# Side-chain swaps in a minibinder against a Leptospira NTF2 fold protein

A site built mostly from loops mixes exposed backbone with oily and charged side chains, so a binder must cover nonpolar surface without stranding polar groups. Here that problem is posed to a 74-residue minibinder by an NTF2 fold domain-containing protein from Leptospira, possibly one domain of it. Every structure and outcome below reflects a computed view of the interface, not an experiment.

Target: MNFVNRLFSGLLFSTVGFAVSGVELNRKLNAKEKELVKIYEQYSKANWYKPFTNIKYIVQITEVLNCWDPYEEMYDPTIKNKLSSHLNKECWRITYELPEGYMGGTPVVFIDKKTMQVLHAYGTQ

Starting binder: SKVQQAYIKVFSTVKEHGMVSKEDLKEFGVAFAEAYPDDEEFRQELLDHVVEETGNEKLAEFIKKNMDEYLAAQ

The two are predicted to dock like this:
């Protein structure tokens, strides 16, 4: 008997509903940044999570070489081998900071500057 | 029930948004410990379930802390 079956003893779970509201950010974005954020949110929603609509996020958009964070090499020494196809590529790095009073994480997404495709992502959990 | 509602709120929020407030996590931990005060095995199954479903050991640690604090106060 798994945990959920024991806890709920035959009850049905409610389904997820979508709230249609825009994400609020800490600053105004230029046209390129708006495009990057749209890709970030679409990728996050499809593969991970969507942001809250009632929280003002601090958005971070930076540039990174090889399309991974330097700190990822410290925590995963095999990452250079895993992502060797991305060596010397330049990516936009997009993430939202975790709000105060919350636990969990937000995705970090790396978008190839040349193709505008997501090459790598990870969750900060 | 109270514990079932808290479970749904926490897990649906984590599934949809990747994060959840410490207040909701505390409410869940307290509700679970209140519902199963004598069933340490089931409380451990909850913690294992949290890690399995969310991949986040810190969420499980926070829930455990709140369950332990509730039980110690009884």
């Amino acid at each position: 008997m798994n945990f959920v079956n024991r806890l709920f003893s035959g009850l049905l779970f409610s389904t997820v509903g979508f709230a249609v509201s825009g994400v609020e950010l800490n600053r105004k974005l230029n046209a390129k940044e708006k495009e990057l954020v749209k890709i970030y949110e679409q990728y996050s929603k499809a593969n991970w999570y969507k942001p809250f609509t009632n929280i003002k996020y601090i958005v971070q958009i930076t540039e990174v070489l090889n399309c991974w964070d330097p700190y990822e090499e410290m925590y995963d020494p095999t990452i250079k081998n895993k992502l060797s196809s991305h060596l010397n590529k330049e990516c936009w790095r997009i993430t939202y900071e975790l709000p105060e009073g919350y636990m969990g994480g937000t995705p970090v997404v790396f978008i190839d500057k040349k193709t505008m495709q997501v090459l790598h992502a990870y969750g900060t959990q | 029930s109270k514990v079932q509602q808290a479970y749904i709120k926490v897990f649906s929020t984590v599934k949809e948004h990747g994060m959840v407030s410490k207040e909701d996590l505390k409410e869940f931990g307290v509700a679970f410990a209140e519902a199963y005060p004598d069933d340490e095995e089931f409380r451990q199954e909850l913690l294992d379930h949290v890690v399995e479903e969310t991949g986040n050991e810190k969420l499980a640690e926070f829930i455990k802390k709140n369950m332990d604090e509730y039980l110690a106060a009884q």

All swaps are in the binder. Each mutant is made from, and compared with, the incumbent, the best design so far.

## Y to F at position 7, E to K at 16, T to R at 54

This mutant is predicted to bind about as well as the starting design, which stays. Binder F7 loses the tyrosine's packing against target F3, L7 and F8, and R54 finds no steady partner. Binder K16 keeps a backbone hydrogen bond and packing with target K50, but like charges replace the salt bridge. The contacts do not explain why these losses are tolerated.

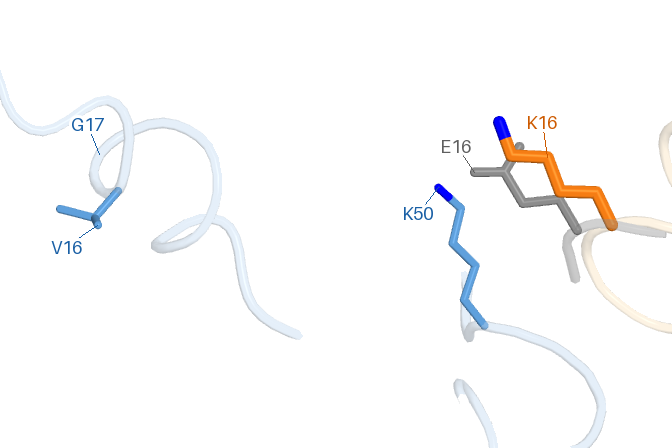
E to K at position 16 near target K50, with the old side chain gray, the new one orange and target residues blue. These views use one predicted model apiece and draw its polar contacts as dashes; the text counts only contacts that most of the models share.

## Q to E at position 4, L to F at 25, D to E at 39

With these swaps, binding would probably be compromised. In the incumbent, Q4 hydrogen-bonds to the backbone of target L7, L25 rests against target M103, and D39 pairs with target R6. The mutant cannot be placed reliably, leaving the cause unresolved.

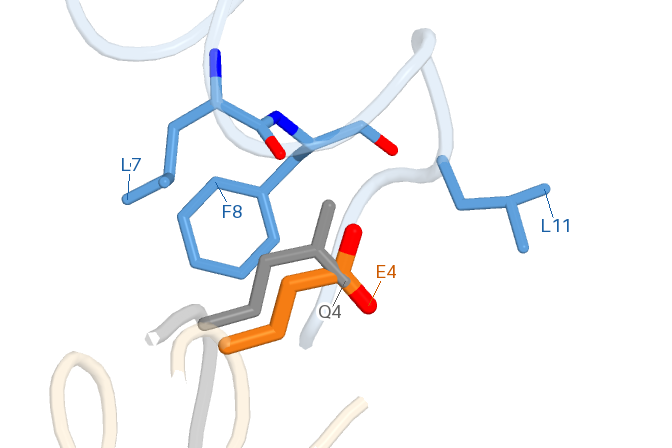
Q to E at position 4, beside target L7, F8 and L11.

## F to I at position 62

Introducing this swap decreases predicted affinity. Binder F62, in helix 4, joins L25 and L59 around target M103. No trustworthy pose emerges with isoleucine, but a shorter, branched side chain may cover the methionine less well than a ring.

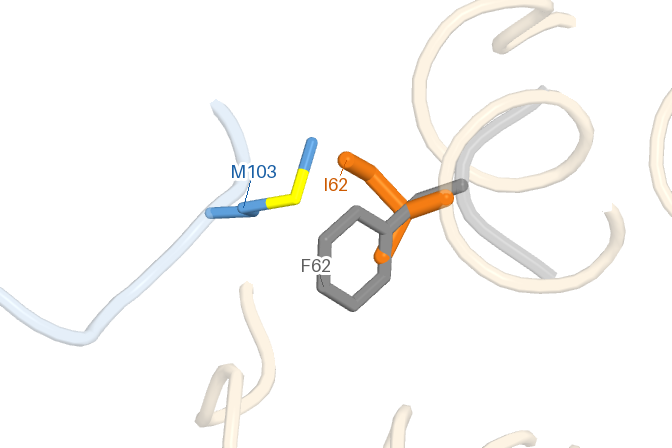
F to I at position 62, beside target M103.

## M to A at position 19, L to Y at 59

What follows is a large predicted enhancement, and this mutant becomes the incumbent. In the binder's first loop, A19 gives up the methionine's contacts with target P99 and Y102, keeps F52 and L98, and gains G104. Binder Y59 still packs against target M103, adding a hydrogen bond to its backbone and contact with G104. Either a closer loop fit or the new bond could account for the gain.

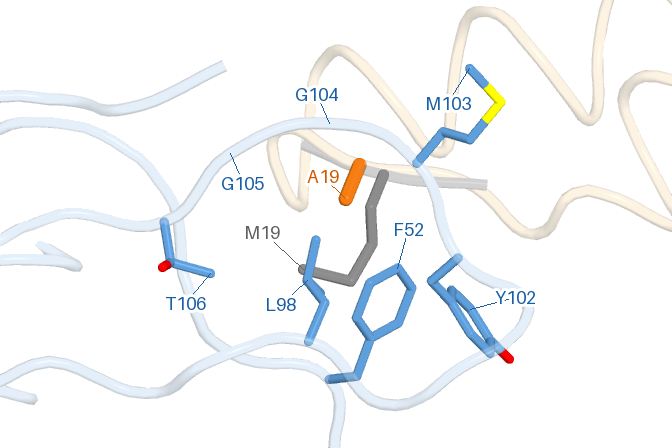
M to A at position 19, among target F52, L98, Y102 and G104.

## Y to F at position 7, G to N at 18, Y to I at 59

The mutant is predicted to bind far worse. Binder F7 packs as the tyrosine does, and N18 adds a hydrogen bond to the backbone of target G105, but I59 loses the bond to target M103. Binder T13 also leaves target F52, and E16 loses its backbone bond to target K50. The end of helix 1 appears displaced, though no one swap can be blamed.

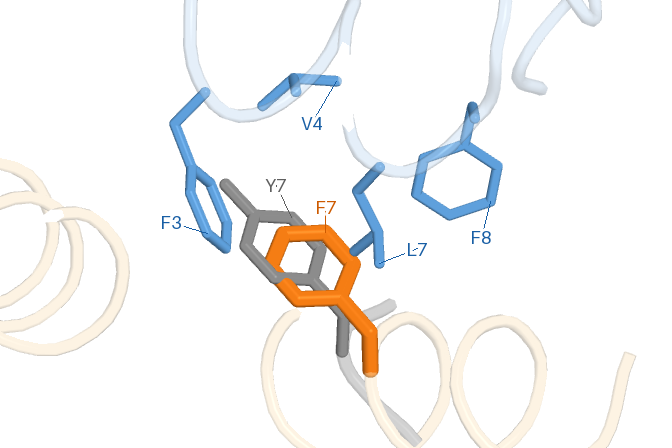
Y to F at position 7, beside target F3, L7 and F8.

## H to I at position 17

Binding would probably be severely compromised. Binder H17, ending helix 1, hydrogen-bonds to the backbone of target K50 and lies against K50 and F52. Isoleucine has no polar side-chain atom and touches target T53 instead, while binder T13 and A19 lose target F52 and E16 loses its backbone bond. The histidine seems to position its neighbours too.

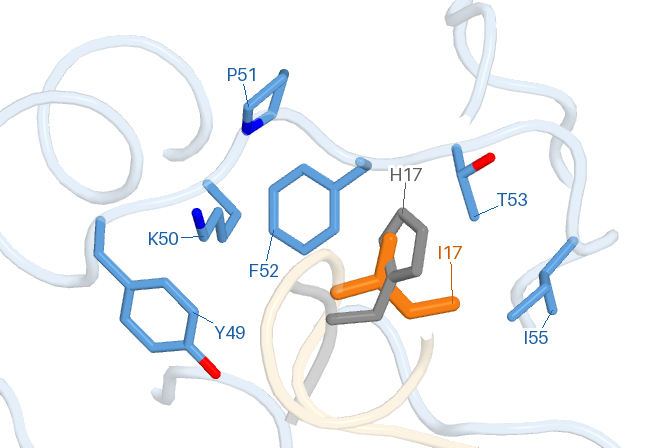
H to I at position 17, near target K50, F52 and T53.

## A to D at position 19, L to W at 46

These swaps sharply decrease predicted affinity and leave no dependable pose. The incumbent's A19 faces target F52 and L98, where a carboxylate would plausibly shed water without compensation. However, the bulk of W46, replacing a leucine against target F3, could also be responsible.

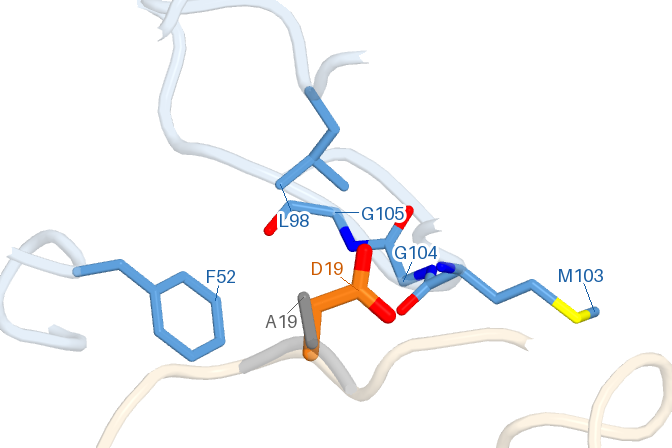
A to D at position 19, overlaid on the incumbent's pose near target F52, L98 and G104.

## I to F at position 8

The computed result is no net effect, so the incumbent stays. This helix 1 position moves from target F8 to target F13, apparently trading one nonpolar contact for a comparable one.

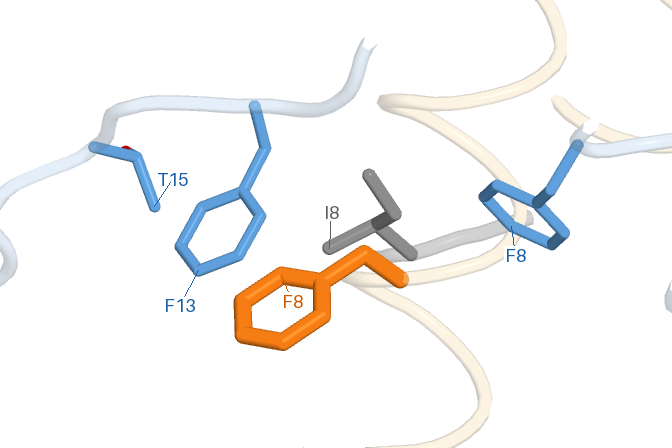
I to F at position 8, beside target F8 and F13.

## I to L at position 8

This mutant, too, is predicted to bind about the same and is not retained. Binder L8 reaches both target F8 and F13, yet the extra contact brings no evident benefit. The position seems indifferent among these three hydrophobic residues.

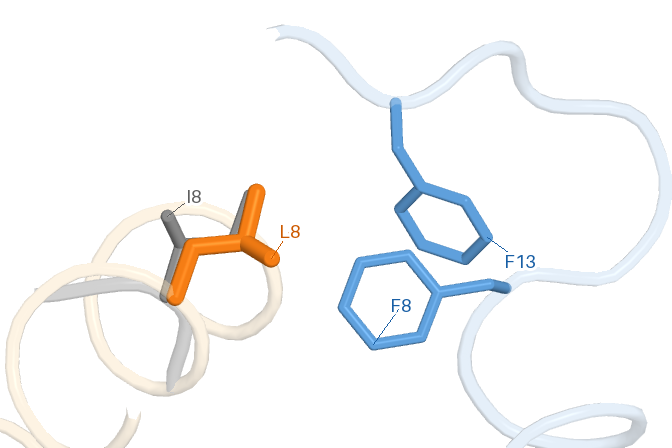
I to L at position 8, beside target F8 and F13.

## E to S at position 16, K to E at 58

Binding would probably be heavily compromised. Binder S16 preserves the backbone bond to target K50 but loses the packing and salt bridge, while position 58 only grazes the target in either form. Since the mutant carrying K16 holds level, lost side-chain reach or the charge reversal at 58 may matter more than the salt bridge.

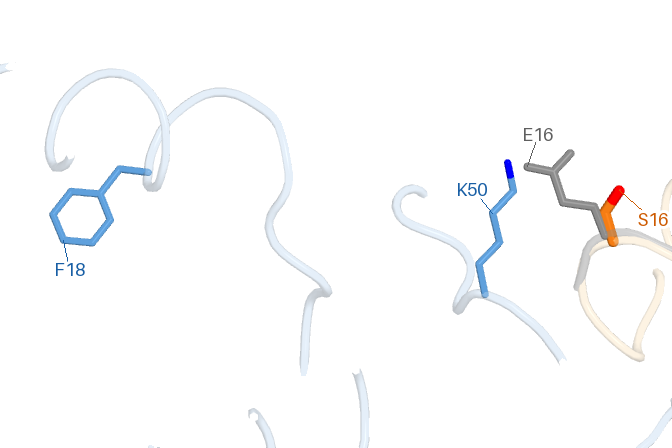
E to S at position 16, near target F18 and K50.

## E to V at position 16, K to L at 22

Introducing this pair decreases predicted affinity. Binder V16 still touches target K50, and L22, in helix 2, keeps its backbone bond to target G101 while gaining Y102. Both salt bridges disappear, however, to target K50 and E100 respectively, and the added nonpolar contact apparently does not compensate.

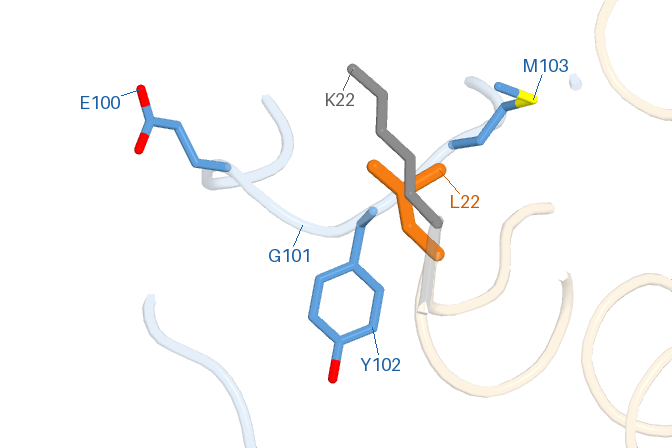
K to L at position 22, beside target E100, G101, Y102 and M103.

## K to E at position 15, F to K at 42, Y to L at 59

Predicted binding is enhanced, and all three swaps pass into a new incumbent. Binder E15, like the lysine, only brushes target Y49. Binder K42 abandons the phenylalanine's contacts with target F3, R6 and L7, and the restored L59 keeps only its packing against target M103. These losses do not explain the gain, but they suggest that neither F42's contacts nor the tyrosine's hydrogen bond is essential.

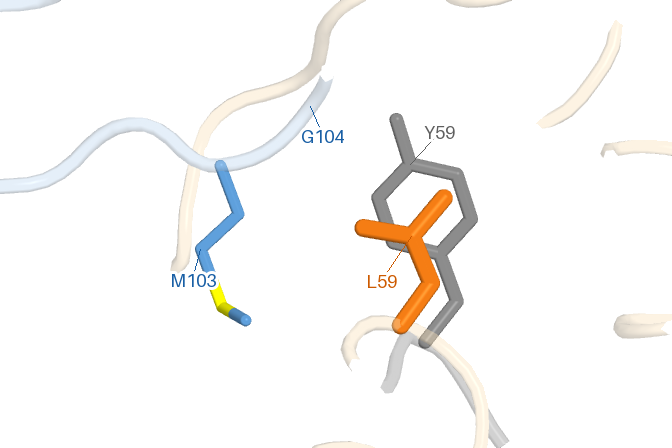
Y to L at position 59, beside target M103 and G104.

## T to M at position 13, H to E at 17

This mutant is predicted to bind much worse. Binder M13 still meets target F52, but E17 hydrogen-bonds to the backbone of target F52 rather than K50, and binder E16 loses its backbone bond and salt bridge to K50. The resemblance to the I17 mutant implicates the missing histidine, although M13 may contribute.

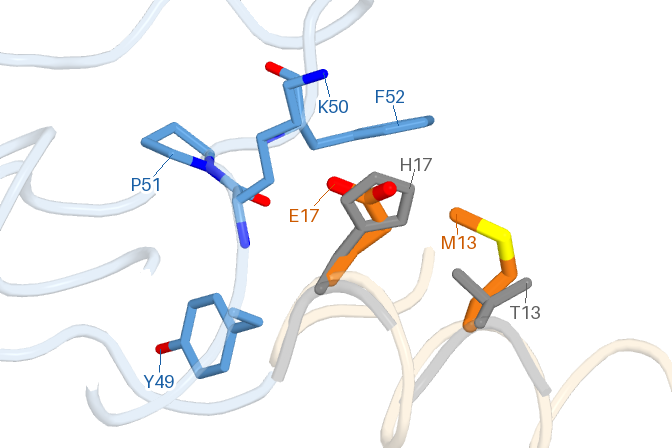
H to E at position 17 and T to M at 13, near target K50 and F52.

## E to L at position 15, K to Q at 22, L to R at 59

Binding would probably be greatly compromised. Binder L15 remains marginal, and Q22 keeps the lysine's contacts with target G101 and M103 but not its charge. Binder R59 only skims target M103, where leucine packs steadily. Weaker cover for the methionine is a plausible cause, though not an isolated one.

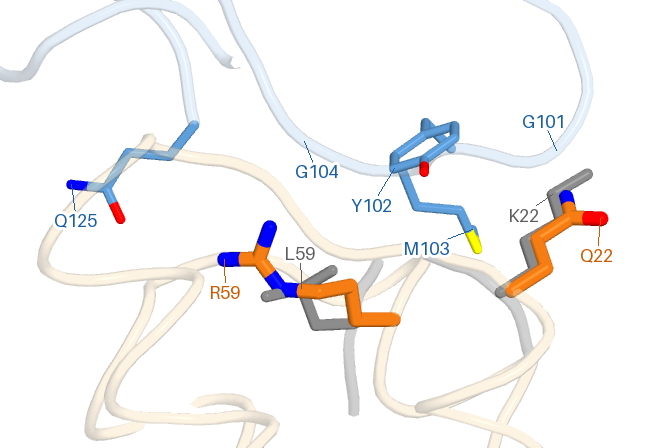
K to Q at position 22 and L to R at 59, near target G101, M103 and Q125.

## G to W at position 18

Introducing tryptophan increases predicted affinity, and the mutant becomes the incumbent. Binder W18 keeps the glycine's backbone bond to target G105 and lays its indole against target Y49, T106 and P107. Aromatic and proline rings suit such a flat partner, so the gain probably comes from covering unused surface.

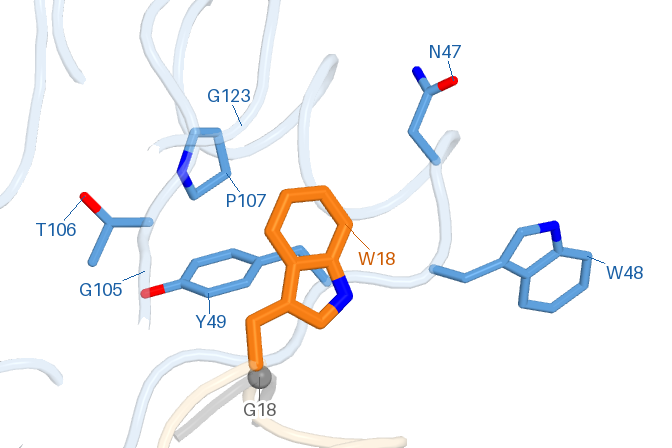
G to W at position 18, beside target Y49, G105, T106 and P107.

## A to L at position 19, K to E at 22, L to A at 25

What follows is a large predicted impairment, with no credible pose. Each swap offers a possible cause: L19 adds bulk beside target L98, E22 puts a like charge where lysine pairs with target E100, and A25 trims a side chain that covers target M103.

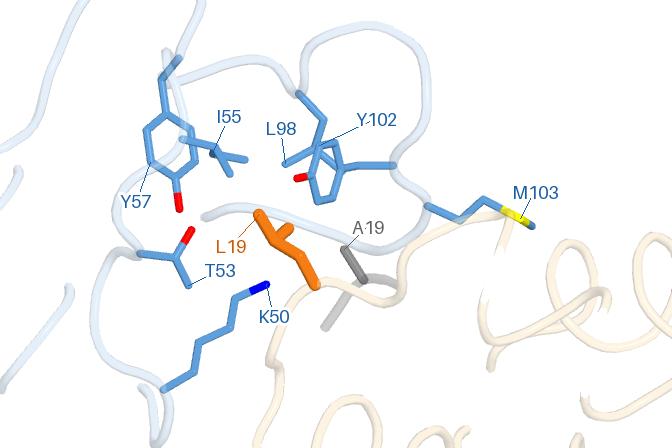
A to L at position 19, near target L98, Y102 and M103.

## The resulting design

The best design is the W18 mutant, which also carries E15, A19 and K42. It is predicted to bind far better than the starting binder, through a confidently modelled interface.

Final binder: SKVQQAYIKVFSTVEEHWAVSKEDLKEFGVAFAEAYPDDEEKRQELLDHVVEETGNEKLAEFIKKNMDEYLAAQ

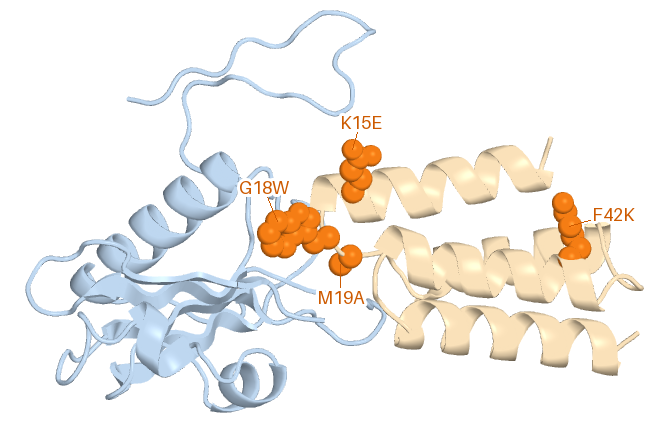
The final complex, with the target pale blue, the binder pale orange and side chains that differ from the start as orange spheres.

## What the target wants

The predictions favor a binder whose positions 16, 18, 20 and 22 make backbone hydrogen bonds to target K50, G105, M103 and G101, respectively. Single swaps support histidine at binder position 17 against target K50 and F52, tryptophan at 18 against target Y49 and P107, and phenylalanine at 62 against target M103. Binder L25 and L59 complete the methionine's nonpolar cover.

Evidence from combined swaps more tentatively favors a small, nonpolar residue at binder position 19, glutamate at 16 and lysine at 22. Isoleucine at 17 or 62 is best avoided, and acidic residues at 17, 19 or 22 and arginine at 59 appear only in mutants predicted to bind worse. Extra packing against the target's N-terminal residues shows no computed benefit, and the final interface does without them.